Side-chain changes in a minibinder against a bacterial methyltransferase DNA binding domain protein

The target was a bacterial methylated-DNA-[protein]-cysteine S-methyltransferase DNA binding domain-containing protein.

Target sequence: MASDRKRTESVPPAKSARETYYDRVYDFVRTIPAGSVVTYGQVALELGAPAASRAVGYALHHLPAESDVPWWRVINAGGRISLKGRGQQADIQRQILEREGVPFNEDGRTELARYRWIPEEQ

Starting binder sequence: SEEERRARRRLLRRARRIIRKIRKKYPDLEVDDIQFIEVDGQEVLFVFLVDPDSGSEFLLFLDENGNAFASRPYEGDDDGVFSDIAEVVADD

This is the structural model for those sequences.
Amino acid sequence: MASDRKRTESVPPAKSARETYYDRVYDFVRTIPAGSVVTYGQVALELGAPAASRAVGYALHHLPAESDVPWWRVINAGGRISLKGRGQQADIQRQILEREGVPFNEDGRTELARYRWIPEEQ
Amino acid sequence: SEEERRARRRLLRRARRIIRKIRKKYPDLEVDDIQFIEVDGQEVLFVFLVDPDSGSEFLLFLDENGNAFASRPYEGDDDGVFSDIAEVVADD
């Protein structure tokens, strides 16, 4: 039944390893509940590469503007929004998080002890 | 494992070749960090690059299948550095 003709019509192209890595980041970030945050290092740890927290930032920046991935729920280890791409994007991220119930002080810091999500044990 | 170590050495040699090509035009480009990760059972190499003149950041992503990609964390004006890096990576 599975012929070469059906292969060209029904099988999507294979993803590159970069696309696979980025999709793993996005899949995890989708699981973060509203009202919570994680750090870039937590995402890297969940993916089995705890030293690769910088690559998580590149994956999140790669998201198209219309994405439904809740990228705003990822912040740095200091409890702050990353200032790379600063200005309006950092203000937008803060506004969204505050609407979800994650407060920030005047220094742009949230209390990670209260708002950092810890996924169920794996 | 021994297979993982061999894969890492191959990835590093290729990264060094690519970086040498980039440095022909951008001799001050620096390697800020190198990290290995496993994706679907294959080793992947991240090479974090910085142009010290502008502070612009770039990522090389290399896999065991010979694929290499260049990325940047921001849209920005880097005077064409990213486009040149991407061309070197695509030609390798």

All structures were predicted, and each effect was obtained by comparing modelled interfaces rather than by measurement.

(1) Changing Gln35 to Glu, in the binder's first strand, was predicted to enhance affinity. Glutamine had hydrogen bonded to the backbone of target Ala51 and Ala52, whereas glutamate bonded to that of Arg54 and Ala55. These lie near the start of a helix, where exposed amide groups plausibly welcome a negative charge. This candidate became the incumbent, the design against which subsequent changes were compared.

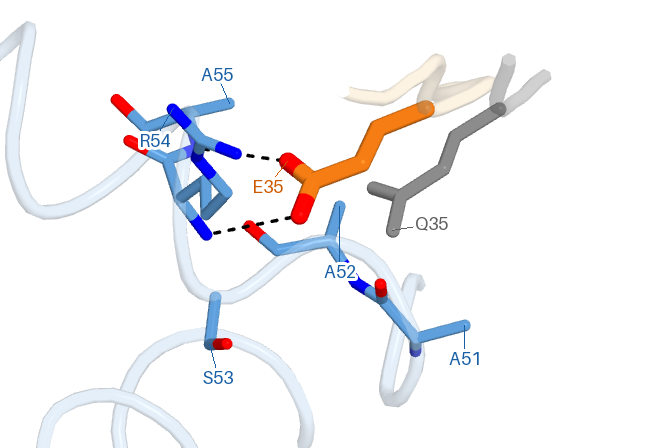
Gln35 to Glu beside target Ala51 to Ala55, with the old side chain gray, the new one orange and target residues blue. These views use one predicted model apiece and draw its polar contacts as dashes; the discussion ignores those that don't recur across predictions.

(2) With Glu57 changed to Lys in the third strand, the candidate was strongly disfavored by the calculation. The glutamate had hydrogen bonded to target Tyr58, and with lysine the binder could not be placed reliably. Charge reversal near target Arg54 and Lys84 was a likely cause.

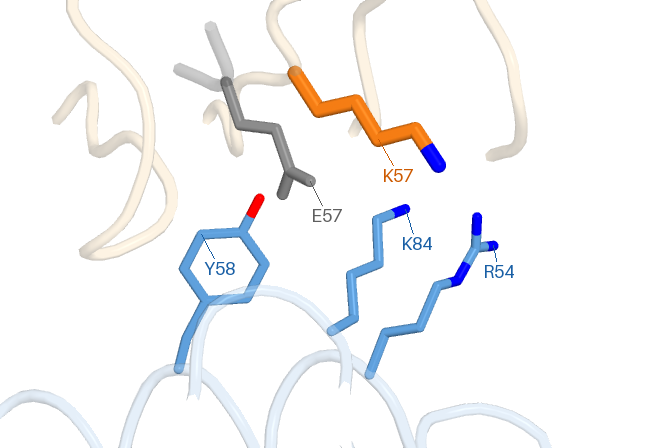
Glu57 to Lys, with target Arg54, Tyr58 and Lys84.

(3) The modelled interface improved when Phe61, also in the third strand, was changed to Thr. The ring had rested against target Ala17 and Arg18; threonine touched only Arg18, while binder Phe58 gained a backbone hydrogen bond to target Tyr58. A more compact side chain may have let the sheet settle differently. This candidate became the incumbent.

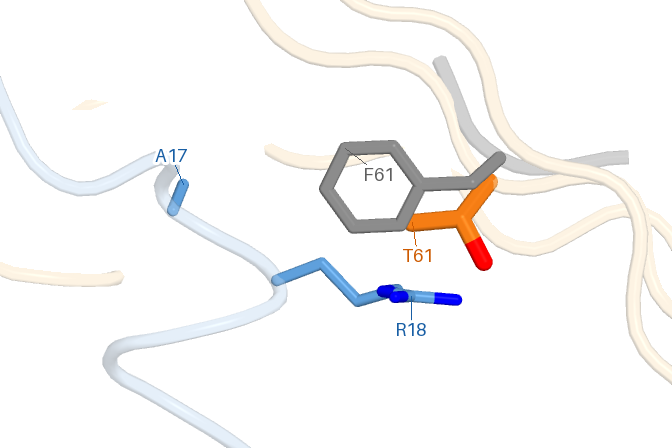
Phe61 to Thr, with target Ala17 and Arg18.

(4) Glu57 to Arg was predicted to bind much more weakly. The incumbent's glutamate only grazed target Arg54 and Tyr58, but arginine brought a positive charge close to Arg54. Repulsion and the loss of the acid probably outweighed a new salt bridge between binder Asp33 and that same target arginine.

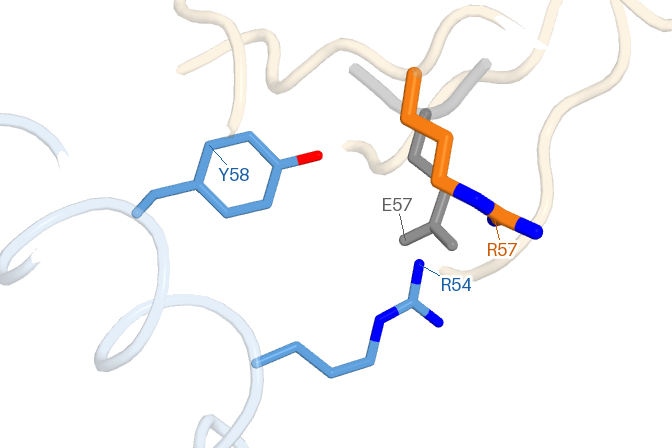
Glu57 to Arg, with target Arg54 and Tyr58.

(5) Phe69 to Leu, in the fourth strand, was expected to reduce affinity sharply. Phenylalanine had lain against target Ser16 and Arg18, whereas leucine held no persistent contact and the binder shifted position. A flat ring can lie along an arginine side chain, an arrangement that leucine presumably could not reproduce.

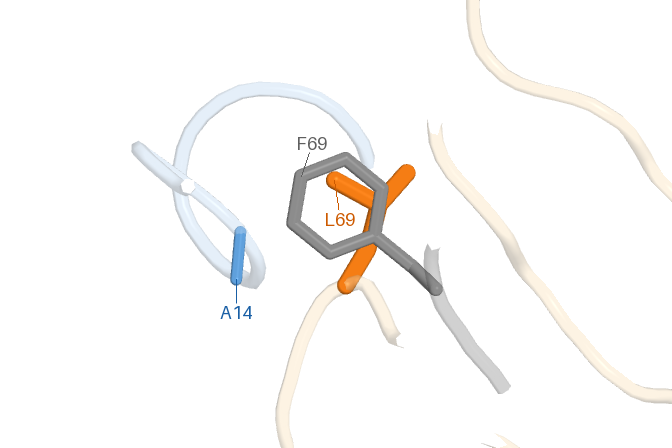
Phe69 to Leu near target Ala14, with the old binder superimposed on the new pose.

(6) Changing Phe69 to Lys was predicted to be very harmful. No dependable binding arrangement emerged to replace the ring's packing against target Ser16 and Arg18. Like leucine, lysine lacks an aromatic face, and its positive charge may have been a further liability beside Arg18.

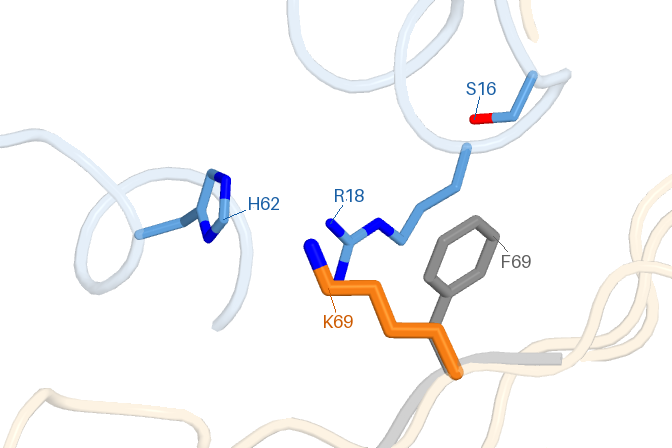
Phe69 to Lys, superimposed on the earlier design's pose, with target Ser16, Arg18 and His62.

(7) The calculation disfavored Gln42 to Tyr, in the second strand. Neither side chain engaged the target consistently, so the contacts offered no explanation for the decline.

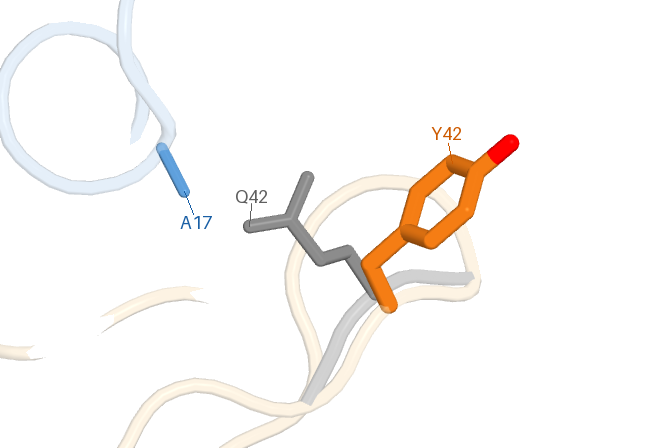
Gln42 to Tyr, with target Ala17.

(8) Leu59 to Ala, in the third strand, was predicted to bind much more tightly. Both residues packed against target Tyr58, but with alanine, binder Glu35 gained backbone hydrogen bonds to target Ser53 and Arg54, although binder Phe46 and Phe48 gave up some packing. Less bulk beside the tyrosine may have allowed the sheet to sit better against this helix. The candidate became the incumbent, now carrying Glu35, Ala59 and Thr61.

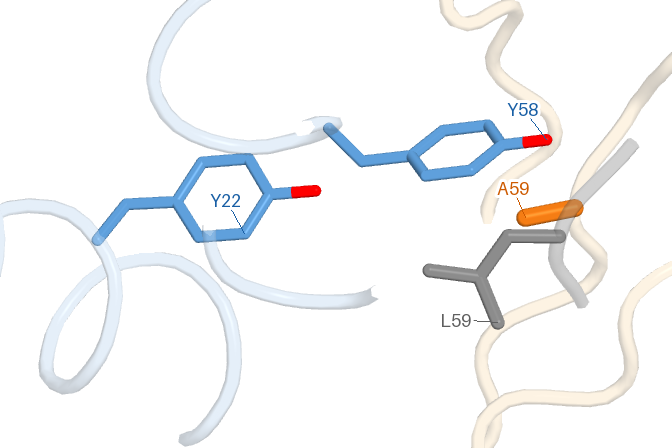
Leu59 to Ala, with target Tyr22 and Tyr58.

(9) Asp32 to Phe, in the first strand, was predicted to be harmless but offered no clear gain. A salt bridge with target Arg54 gave way to ring packing against it, and binder Asp33 formed a salt bridge instead, which may have compensated. The incumbent was retained.

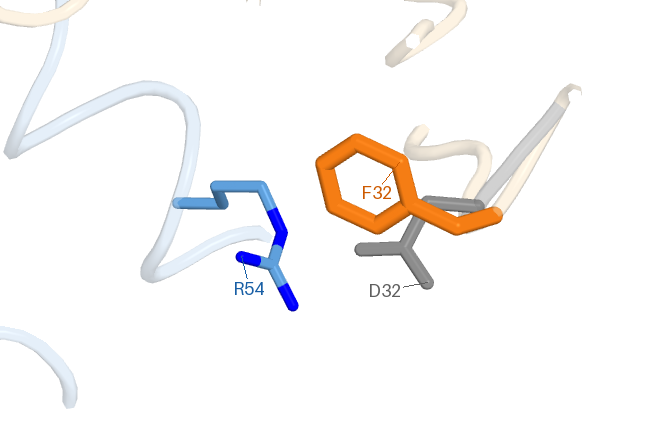
Asp32 to Phe, with target Arg54.

(10) On changing Ser71 to Tyr in the fourth strand, the modelled interface deteriorated markedly. Serine had only brushed target Tyr22 and Tyr58. Tyrosine packed against Tyr58 and His62 and hydrogen bonded to the backbone of His61 and His62, all on the target. These additions did not explain the result, though the ring may have been difficult to accommodate.

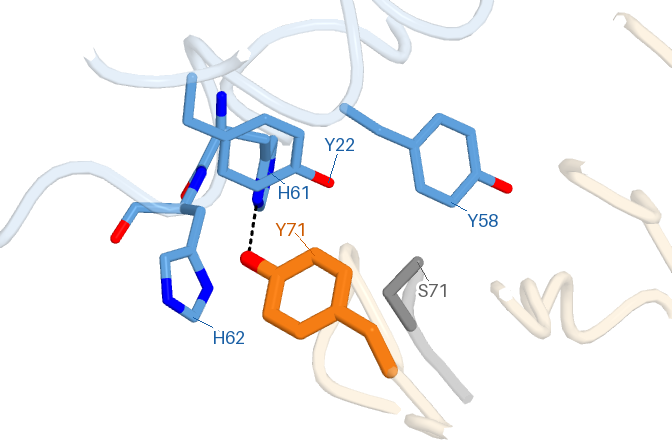
Ser71 to Tyr, with target Tyr22, Tyr58, His61 and His62.

(11) Glu35 to Arg was expected to reduce affinity greatly. The glutamate's hydrogen bonds to the backbone of target Ser53, Arg54 and Ala55 disappeared, leaving arginine with packing and a backbone bond at Ala51 alone. Arginine donates hydrogen bonds rather than accepting them, which supported the inference that this helix end preferred an acid.

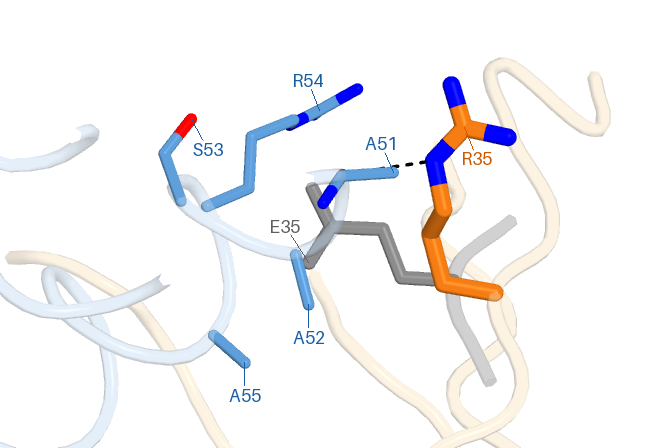
Glu35 to Arg, with target Ala51 to Ala55.

(12) Arg72 to Gly, in the loop after the fourth strand, was heavily disfavored by the calculation. Arginine had made only marginal contact with target Tyr58 and His61, yet with glycine the complex could not be modelled confidently. Glycine may have loosened the loop that presents binder Pro73 and Tyr74 to the target.

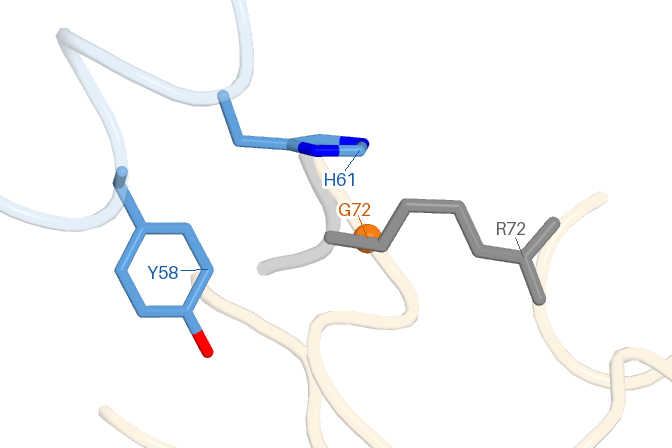
Arg72 to Gly, superimposed on the earlier design's pose, with target Tyr58 and His61.

(13) A candidate with Ile37 changed to Tyr, in the first strand, was predicted to bind far more weakly. Isoleucine had packed against target Tyr21 and Ala49, but tyrosine retained only Tyr21. A compact, branched hydrophobic group appeared to fit this patch better than a long ring with a polar tip.

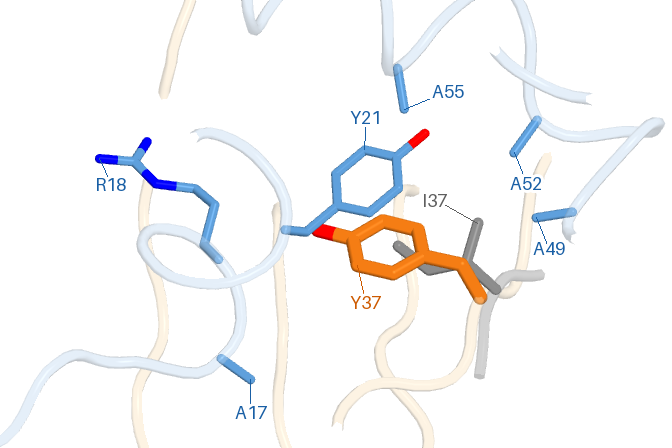
Ile37 to Tyr, with target Ala17, Arg18, Tyr21, Ala49, Ala52 and Ala55.

(14) Arg72 to Tyr left predicted affinity essentially unchanged. In place of arginine's glancing contacts, the residue formed a backbone hydrogen bond to target His61, while other contacts were both gained and lost. Taken with the glycine candidate, this suggested that backbone restraint mattered more here than charge. The incumbent was kept.

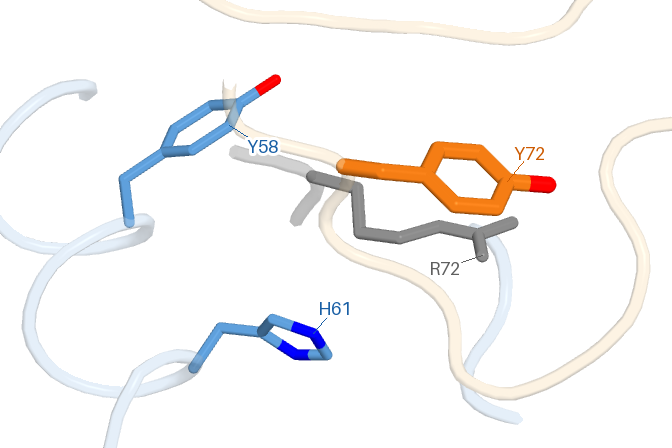
Arg72 to Tyr, with target Tyr58 and His61.

(15) The change of Glu57 to Ala was predicted to be severely harmful. In this incumbent, the glutamate packed against target Lys84 and formed a salt bridge with it; with alanine, the binder's placement became uncertain. Since alanine adds no positive charge, the three replacements together implied that the acid itself was valuable.

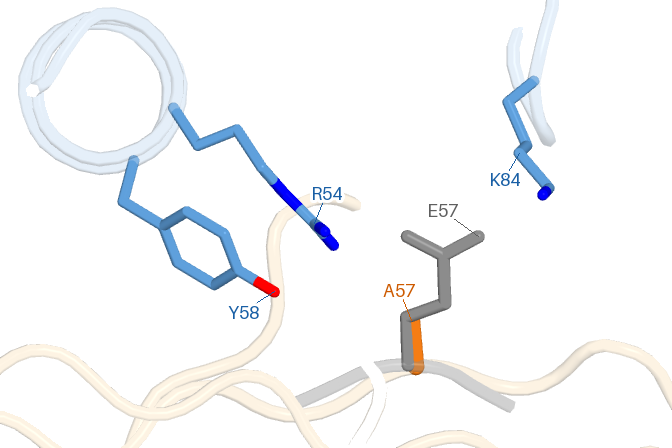
Glu57 to Ala, superimposed on the earlier design's pose, with target Arg54, Tyr58 and Lys84.

(16) The modelled interface deteriorated substantially with Thr61 changed to Ala. Both side chains touched target Arg18, and binder Phe69 lost its contact with target His62, which hardly accounted for so large an effect. Threonine may have offered a suitable size between phenylalanine and alanine, and its branched side chain also favors strand structure.

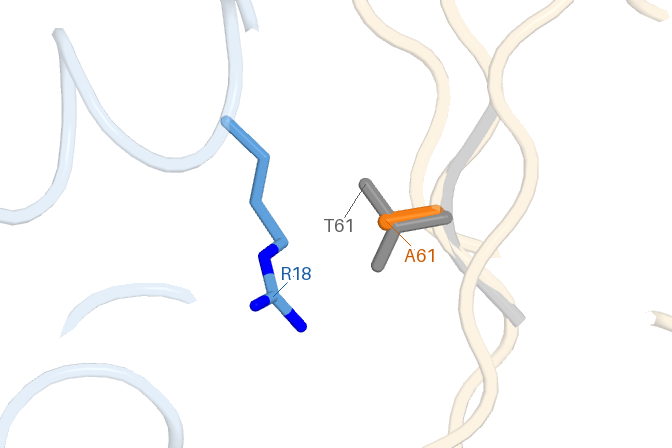
Thr61 to Ala, with target Arg18.

The best design overall was candidate 8, combining Gln35 to Glu, Phe61 to Thr and Leu59 to Ala. It was predicted to bind much more tightly than the starting binder, through a confidently modelled interface.

Final binder sequence: SEEERRARRRLLRRARRIIRKIRKKYPDLEVDDIEFIEVDGQEVLFVFLVDPDSGSEFALTLDENGNAFASRPYEGDDDGVFSDIAEVVADD

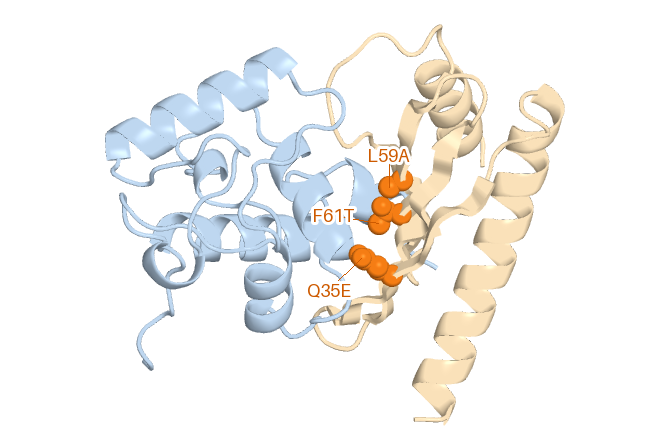
The final complex, with the target pale blue, the binder pale orange and side chains that differ from the start shown as orange spheres.

Overall, the predictions favored a sheet that offered acidic groups and closely fitted packing to a positively charged target surface. On the binder, they favored glutamate at position 35, against the backbone of target Ser53 to Ala55, and at position 57, beside target Lys84. They also favored isoleucine at 37 against target Tyr21 and Ala49, alanine at 59 against target Tyr58, and threonine at 61 with an aromatic ring at 69 against target Arg18. Binder Val39, Phe46, Phe48, Pro73 and Tyr74 supplied further packing, although they were never varied.

Binder positions 32 and 72 tolerated the aromatic replacements tried. The predictions argued against positive charge at 35, 57 or 69, removal of the acid at 57 or the ring at 69, tyrosine at 37, 42 or 71, alanine at 61 and glycine at 72. Additional contacts did not by themselves improve predicted affinity, and the favored side chain was sometimes the smaller one.